# Editing a nanobody against zebrafish NUDT18

A helical aspartate stands out at this site on zebrafish NUDT18, an 8-oxo-dGDP phosphatase: the starting nanobody's CDR2 loop gathers around it with hydrogen bonds and packing. All structures here are computed, and every verdict on binding comes from a predicted score for the interface, not a measurement.

Target sequence: MDSQSSILEENLEKILRGEGLEFDSVAEQVDPVTLRKNVCYIVGAVIFNSKEEVLMVQEAKRECYGRWYLPAGRMEECESILEALQREVREEAGIDCQPITLLLVQEQGPRWVRFIFLAEETGGSLKTTAEADDESLQAHWWDRKSPLPLRAHDILSLIDAGLKYRRNPWFPVTQPVDFPCHVVCQRLFLTFISSRADADDRLWLLMSNNNTSHHPRLPIVVSFRTYISKAVSKLIEDCMPSSYISVHIRGILGVQHNGRIPGKTDGICFNTLVLLENTEEGAEIGSPPSLETDCYRWQEVTNQGLKAKIIERIKDGSVLPFQSL

Starting nanobody: QVQLQESGGGLVQAGGSLRLSCTTSGFTFSYYAFSWFRQAPGEEREFVGAISGSGGYTDYADSVKGRFTISRDNAKNTFYLQMNSLKTEDTAVYYCAKDIFGYLYGDTESYFDYWGQGTQVTVSS

Computed backbone of the complex, before any changes:
């Protein structure tokens, strides 16, 4: 048997575990993104103490002065996502933290992405009003019940996501991994499942035919001007223009970012799980949709262990929510 | 065409039991998690419970834990809410919803792409 099938299967396992892969090249005509010029990345933390009170910071900015929010802020040059999180929590709240998992990724196109983490306190001490500065006035543990003037109420669902995770931790955890990327993009773990009443499910993955490579790779879609999630729909429309195809972005398996070289590695690659459904009545048996291009092909997953892991992830697994605002 | 339809609502006395059904069509039922929500008059919609695609994982709001049970029948494309020891506080319109991401995030309305029409449950004292 061909060793390239074994390499593909190993790479798929890495993505499922939330590890990472070297970023595949995209066409050289796609310019790198640059932090603070054409992309803005925000990190935010949900941190609970032993009483299940949540860490809050009092805003110092004129527009929301004296209002309360989660520890959150913009990533800076030459930082990883995790470094930015730890820096922001320390600057705003005086607390050292250890990230546990991403809870949610939110986006308003490639110019604005927010990463919300569950994290735990590992040291430091709450910032007091005597330590007030431009970052924050003070920090406080909030019981989530007492009246508190919030900057915005969007954080209530984020706090609830953290509580849910604590009640039912899911594995594998989802953490950003240190791999360079020059654009904001998604690597698509794009699945089609053929189900029959009297047989095991068959699973297909969409693979890219890389003209400069002889081994299969997962497709990459680059995000330009609209919501990042829209790039998946555009690929589907370009490859499979059928009104009977339903596209379900299930969520994110992993996040790749490096940030070490400003203007060159400021991109982010999301490893995105996508499920296609054929909604045509009477088309219960599925071959995957026909492709109207030779840029892609369907690859059946014949390794039973790998197939079972992917199907389990779809049925019962945890995927990181990818929310377009 | 994706469709969810609740049934089984009605009037019941406190301490009684009721079973709701949510029948689905237009998608591969076994690959999706589902949730029950409820909304009392003048209140926000509230999470009740969730069930994973295989049925192996369930989660419940604290207010119903131990009294309500979610189950699914993949052969009938239907999932259920068994409500026991009903209280007047359980009076609400009950909705079923198809989860995009899985049961772990089942209380955020934006995580559901399709909803049923709702069924009224009224618990009298």
């Amino acid at each position: 048997m061909d060793s390239q099938s074994s390499i593909l299967e190993e790479n798929l396992e890495k993505i499922l575990r939330g590890e990472g892969l070297e970023f595949d090249s995209v066409a050289e005509q796609v310019d790198p993104v640059t932090l603070r010029k054409n992309v803005c990345y925000i990190v935010g933390a949900v941190i609970f103490n032993s009483k299940e009170e949540v860490l809050m910071v009092q805003e110092a900015k004129r527009e929301c002065y004296g209002r309360w929010y989660l520890p959150a802020g913009r990533m800076e040059e030459c930082e990883s996502i995790l470094e930015a999180l730890q820096r922001e929590v320390r600057e705003e709240a005086g607390i050292d933290c250890q990230p546990i998992t991403l809870l949610l990724v939110q986006e308003q196109g490639p110019r604005w992405v927010r990463f919300i983490f569950l994290a735990e306190e590992t040291g430091g001490s709450l910032k007091t009003t005597a330590e007030a500065d431009d970052e924050s006035l003070q920090a406080h543990w909030w019981d989530r019940k007492s009246p508190l003037p919030l900057r915005a109420h969007d954080i209530l669902s984020l706090i609830d996501a953290g509580l849910k995770y604590r009640r039912n931790p899911w594995f594998p955890v989802t953490q950003p991994v240190d791999f360079p990327c020059h654009v904001v993009c998604q690597r698509l773990f794009l699945t089609f499942i053929s189900s029959r009443a009297d047989a095991d499910d068959r699973l297909w993955l969409l693979m890219s035919n890389n003209n400069t490579s002889h081994h299969p790779r997962l497709p990459i879609v680059v995000s330009f001007r609209t919501y990042i999630s829209k790039a998946v729909s555009k690929l589907i429309e370009d490859c499979m223009p059928s009104s009977y195809i339903s596209v379900h972005i299930r969520g994110i398996l992993g996040v790749q970012h490096n940030g070490r070289i400003p203007g060159k590695t400021d991109g982010i690659c999301f490893n995105t799980l996508v499920l296609l459904e054929n909604t045509e009545e009477g088309a219960e048996i599925g071959s995957p949709p026909s492709l109207e291009t030779d840029c892609y092909r369907w690859q059946e997953v014949t390794n039973q262990g790998l197939k079972a892991k992917i199907i389990e992830r779809i049925k019962d697994g945890s995927v990181l929510p990818f929310q377009s605002l | 065409q994706v469709q969810l339809q609740e049934s089984g609502g009605g009037l019941v006395q406190a301490g009684g039991s009721l079973r709701l059904s949510c029948t689905t069509s237009g998608f591969t039922f076994s690959y999706y998690a589902f949730s029950w929500f409820r909304q009392a008059p003048g209140e926000e919609r509230e999470f009740v419970g969730a069930i994973s695609g295989s049925g192996g994982y369930t989660d419940y709001a604290d207010s119903v834990k131990g009294r309500f049970t979610i189950s699914r029948d993949n052969a009938k494309n239907t999932f259920y809410l068994q409500m026991n020891s009903l209280k007047t506080e359980d009076t609400a319109v009950y909705y079923c919803a198809k989860d995009i991401f899985g049961y772990l995030y089942g209380d955020t309305e934006s995580y559901f792409d399709y909803w049923g029409q709702g069924t009224q449950v009224t618990v009298s004292s």

Numbering runs sequentially along each chain, without an antibody scheme, making that target aspartate D316. Edits are always in the binder. Each mutant is built on and compared with the reference, the best design so far.

## S30Y/S52N/Y111Q

In CDR1, S30 grazes target K315; in CDR2, S52 hydrogen-bonds to target D316; in CDR3, Y111 rests against target L104, P321 and Q323. The mutant probably scores below the reference and is dropped. No reliable pose emerges, so contacts cannot explain the result.

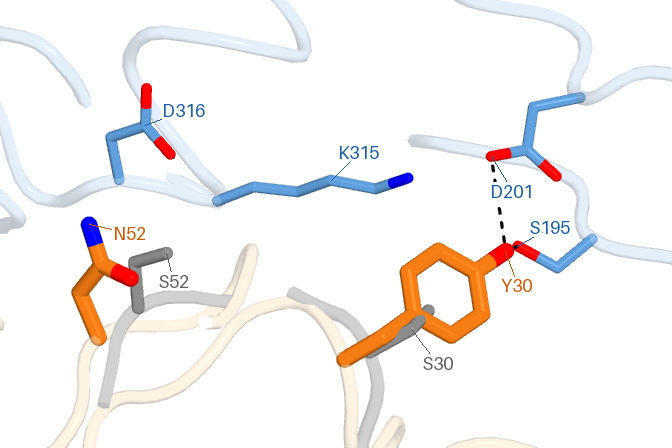
S30Y and S52N, with old side chains gray, new ones orange, and target S195, D201, K315 and D316 blue. Only one of the repeated predictions is pictured each time, with dashes for its possible hydrogen bonds; the description keeps to bonds found in a majority of the models.

## L104S/D107L/E109P

Within CDR3, L104 brushes target K164 and N168, D107 forms a salt bridge with target K164 near the like-charged D160, and E109 has no stable contact. Predicted affinity is essentially unchanged, and the reference stays. L107 lies against target D160 and K164, while S104 and P109 find no lasting partner. Relief from repulsion may offset the lost salt bridge.

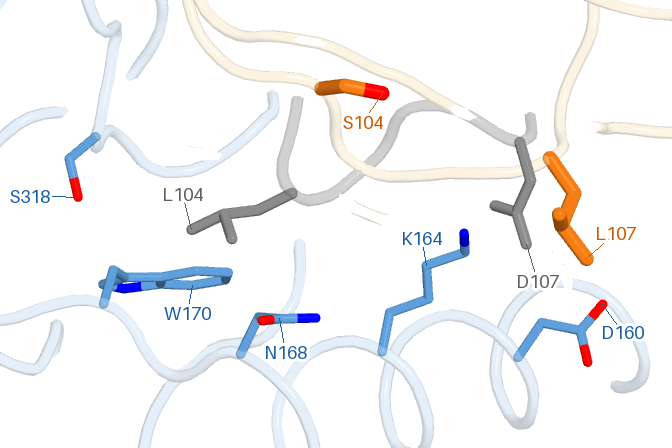
D107L and L104S beside target D160, K164, N168 and W170.

## D107L/E109D

D107 again gives up its salt bridge to target K164, while the unengaged E109 shortens. This mutant is predicted to bind far more weakly and is discarded. Its pose is too uncertain to interpret. Since the previous mutant tolerates D107L, that edit alone seems an unlikely cause.

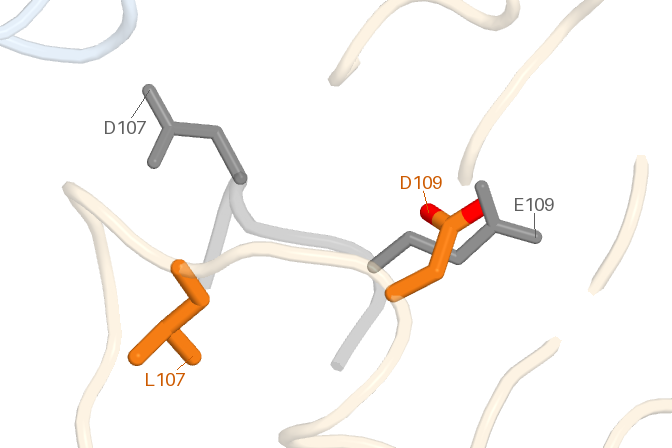
D107L and E109D, with the old binder overlaid on the new pose and no target residue near enough to draw.

## L104S/D107L/S110E

The edits to L104 and D107, both beside target K164, now accompany one at S110, which hydrogen-bonds to target Q323. Predicted affinity increases, and all three edits enter the reference. E110 keeps that bond, L107 meets target A161 and K164, and S104 skims target W170, V319 and P321. Comparison with L104S/D107L/E109P suggests a benefit from adding E110, keeping E109, or both.

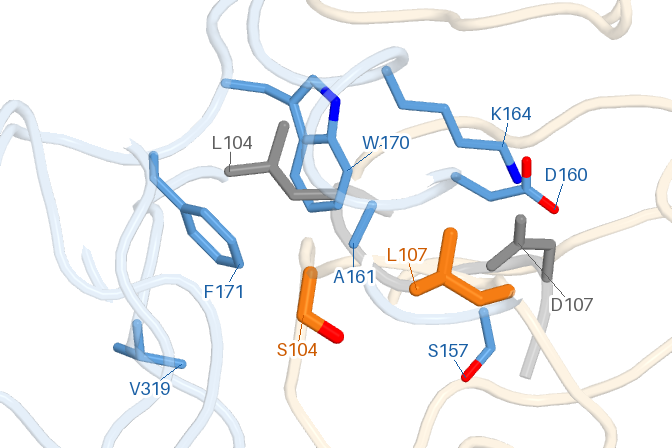
L104S and D107L near target A161, K164, W170 and V319, with the old binder overlaid on the new pose.

## G106P/E109D/E110S

In CDR3, G106 lightly touches target K164, E109 has no regular partner, and E110 bonds to target Q323. The mutant is probably inferior by the score, so the reference holds. S110 preserves the hydrogen bond, and neither P106 nor D109 engages the target steadily. The contacts offer little explanation.

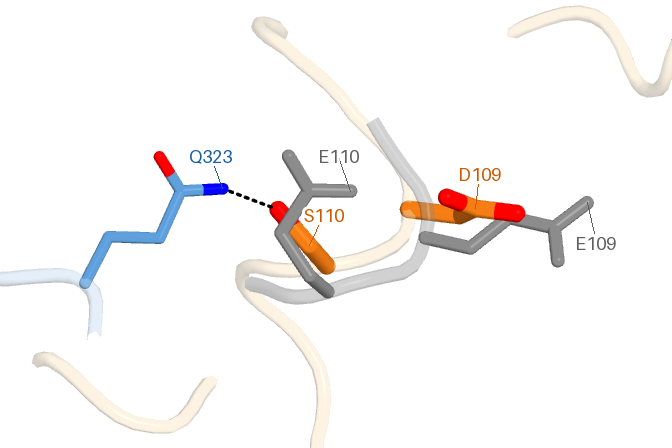
E110S and E109D with target Q323.

## F34M/E109D/E110S

The same edits at 109 and 110 join one at F34 in CDR1; only E110 has a steady contact, with target Q323. Predicted affinity probably decreases, and nothing is kept. S110 still bonds to Q323, while M34 and D109 remain unengaged. The shared E109D/E110S pair is the likely liability, though its members are not separated.

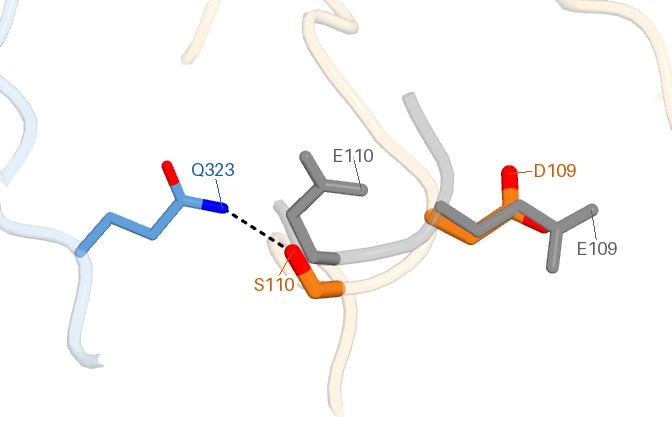
E110S and E109D near target Q323.

## Y57R/L107Y

Y57 in CDR2 leans on target D316, and L107 on target A161 and K164. This mutant scores below the reference and is set aside. R57 only grazes target P169, W170, D316 and S318, while Y107 contacts target D160 and K164. Binder Y31, Y32 and F101 lose contacts elsewhere, suggesting a disturbance that spreads across the interface.

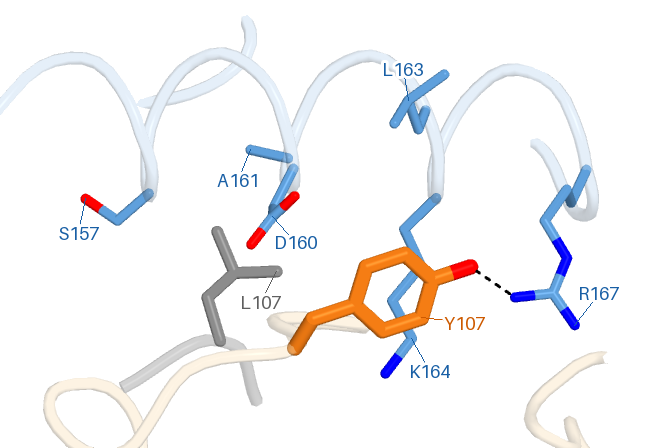
L107Y among target D160, A161, K164 and R167.

## F27R/F34M/Y57R

F27 in CDR1 just reaches target E277, F34 has no stable contact, and Y57 sits against target D316. The mutant is predicted to bind more tightly and becomes the reference. R27 contacts target S195, and M34 stays unengaged. R57 now forms a salt bridge with target D316, lies against W170 and hydrogen-bonds to the N168 and P169 backbone. Arginine plausibly suits this mix of acid, aromatic ring and carbonyls, but its loose fit in Y57R/L107Y suggests that context matters.

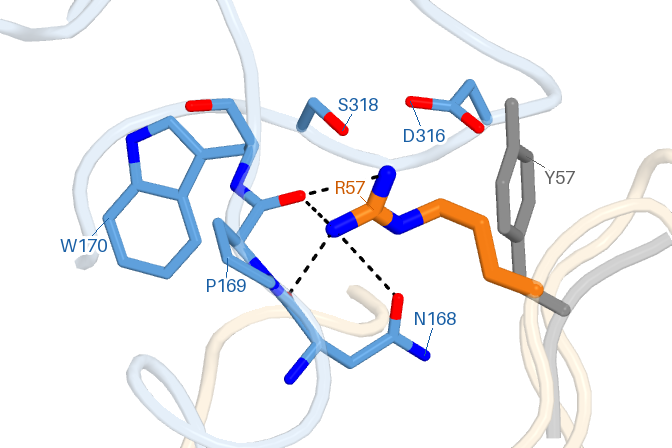
Y57R with target N168, P169, W170, D316 and S318.

## F101W/Y105W/L107F

In CDR3, F101 brushes target I249 and R250, Y105 touches target P321 and hydrogen-bonds with K164 and F322, and L107 meets target D160 and K164. The mutant scores about level with the reference, which stays. Both tryptophans hydrogen-bond with target R250 through backbone atoms, W105 also covers target G251, P321 and F322, and F107 touches target K164. Lost packing by binder R57 and S104 may cancel these gains.

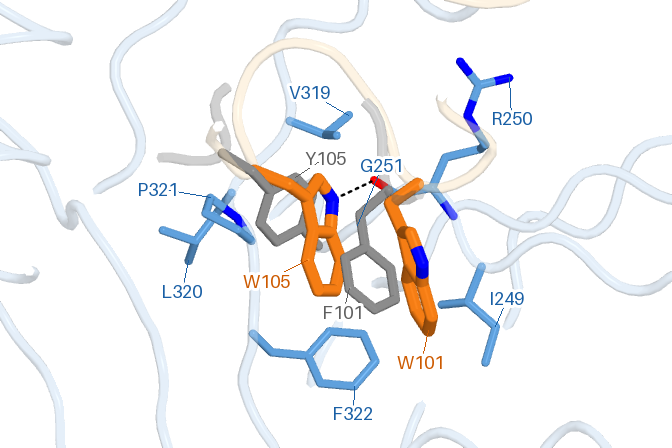
Y105W and F101W beside target I249, R250, G251, P321 and F322.

## R27F/D59Y

R27 rests on target S195, and D59 in CDR2 forms a salt bridge with target R167. The pair is expected to reduce affinity sharply and is rejected. F27 merely grazes target E277, Y59 lies against target K164, and binder Y31 loses target I311. Giving up both original contacts may be costly, but neither edit is isolated.

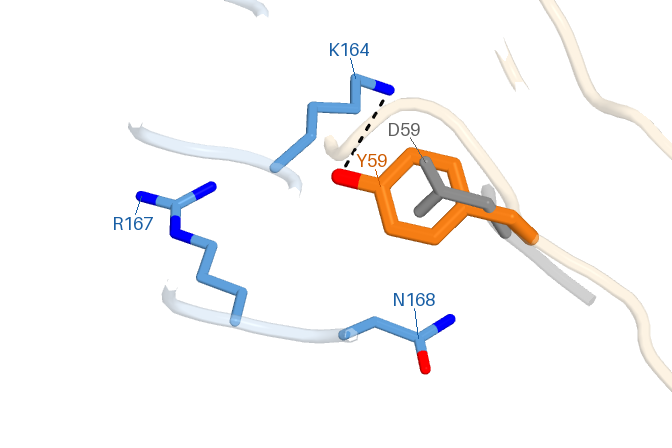
D59Y with target K164, R167 and N168.

## R27F/S30R

In CDR1, R27 contacts target S195 and S30 contacts target K315. Predicted affinity decreases, leaving the reference in place. R30 gains a hydrogen bond to target S195 and a salt bridge to D201, but sits close to the positive K315. F27 hardly touches the target, and binder D59 loses its salt bridge. Repulsion and these losses may outweigh the new bonds.

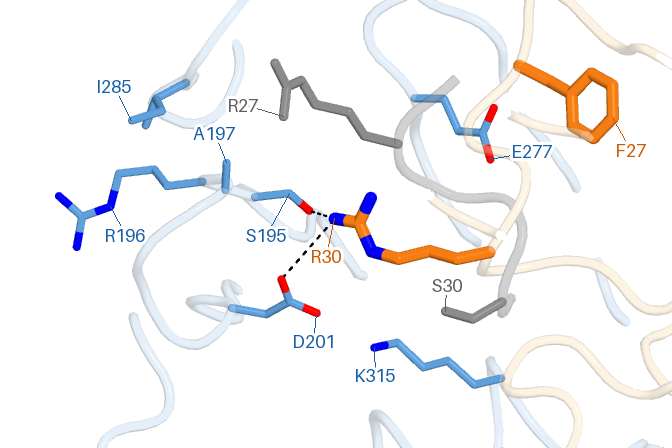
S30R and R27F near target S195, D201, E277 and K315.

## R27F/G56R/L107F

R27 again starts against target S195, G56 in CDR2 has no steady partner, and L107 touches target D160 and K164. Predicted affinity hardly moves, so the reference is retained. R56 forms salt bridges with target E312 and D316, F107 contacts target K164, and F27 is unengaged. The new charge pairs may compensate for losing R27.

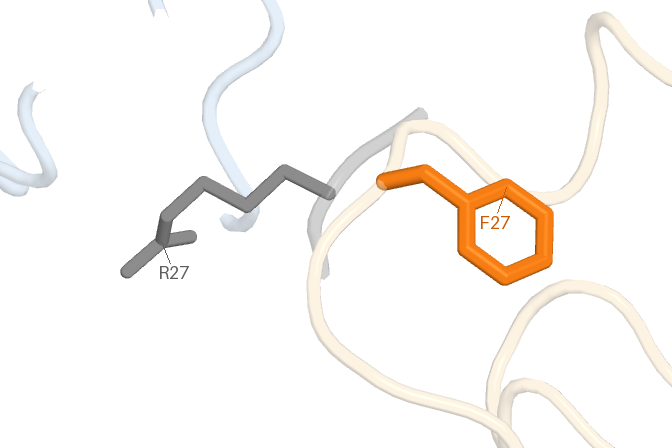
R27F, with the old binder overlaid on the new pose and no target residue within drawing range.

## G56R/D59Y/K98R

Neither G56 nor K98, at the base of CDR3, contacts the target steadily, while D59 pairs with target R167. The mutant is far superior by the score, and all three edits carry forward. In a shifted pose, R56 bridges target E312 and D316, R98 pairs with target E277, and Y59 rests on target K164. Binder T28 and Y32 lose their hydrogen bonds to E277. Matching arginines to acids likely helps, although no edit earns sole credit: G56R and D59Y each also appear in a mutant that brings no gain.

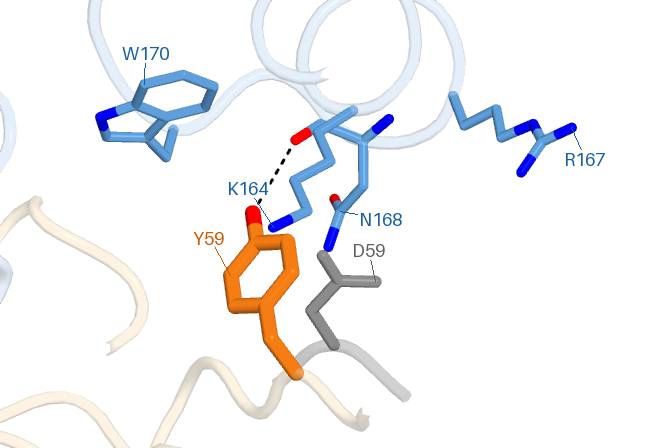
D59Y beside target K164, R167, N168 and W170.

## T28K/K65E

T28 in CDR1 skims target S195 and E277, and framework K65 has no lasting contact. The score is about the same, and the edits are not kept. K28 lies along target I193, S194 and S195, hydrogen-bonding to the last, while E65 stays unengaged. Binder R27 leaves target S195, R196 and A197 for I285, so one set of contacts seems to replace another.

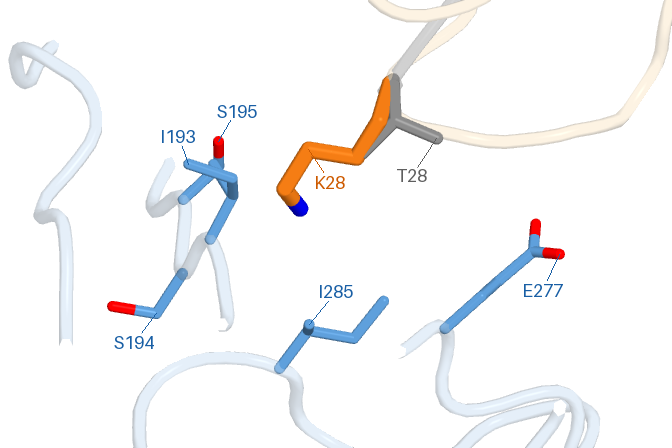
T28K with target I193, S194, S195, E277 and I285.

## T28K/G106P

T28, lightly touching target S195 and E277, now changes alongside G106, which has no stable partner. The mutant is predicted to bind about as tightly as the reference, which stands. The pose shifts, with K28 bonding to the target I193 backbone and P106 meeting target P321. Binder R27 makes the same move as before, again suggesting an even trade.

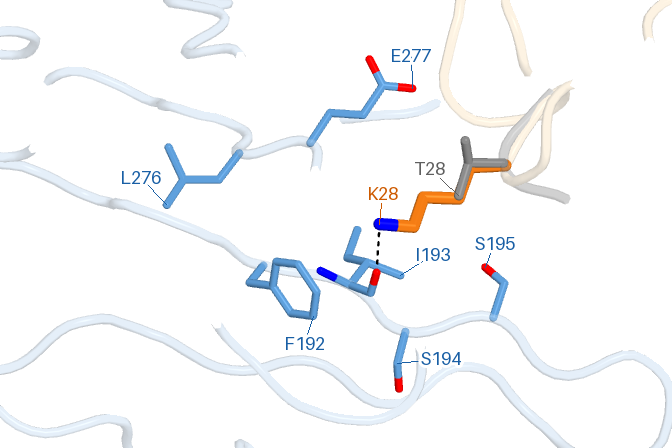
T28K near target F192, I193, S194, S195 and E277.

## The resulting design

The best design is the G56R/D59Y/K98R mutant, which carries F27R/F34M/G56R/Y57R/D59Y/K98R/L104S/D107L/S110E relative to the start. It is predicted to bind far more tightly than the starting nanobody, and its interface is modelled with confidence.

Final sequence: QVQLQESGGGLVQAGGSLRLSCTTSGRTFSYYAMSWFRQAPGEEREFVGAISGSGRRTYYADSVKGRFTISRDNAKNTFYLQMNSLKTEDTAVYYCARDIFGYSYGLTEEYFDYWGQGTQVTVSS

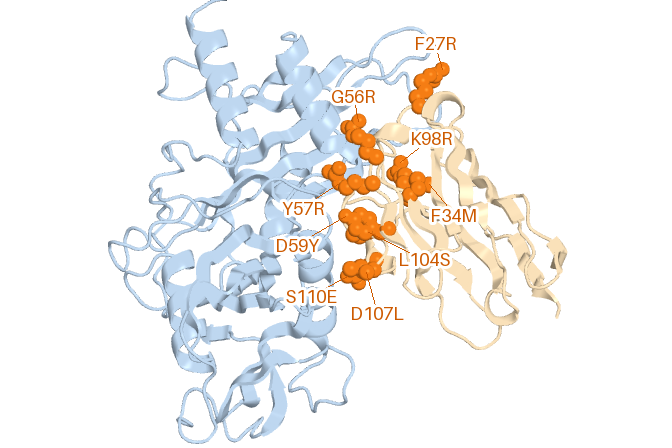
The final complex, with the target pale blue, the binder pale orange and side chains that differ from the start as orange spheres.

## What this target wants from a binder

The predictions favor arginines facing the target's acids: binder R56 at E312 and D316, and binder R98 at E277. They also favor binder R57 beside target W170 and S318, and binder R27 along target S195 to A197. These edits arrive in groups, so their individual worth is inferred.

Small binder residues S52, G53 and S54 fit closely around target K315 and D316. Aromatics supply much of the packing: binder Y31 against target I193, I311 and I314, Y32 against target H248 and L275, Y59 against target K164, and Y103 against target W170, V319 and P321. The binder backbone at 31, 100 and 101 hydrogen-bonds to target R250.

The predictions argue against E109D and against restoring F27, since no mutant carrying either scores above its reference. They also suggest caution with bulky residues at binder position 30, beside target K315. Larger aromatics at 101, 105 and 107, or lysine at 28, bring no predicted gain in the combinations tried, where new contacts come with the loss of existing ones.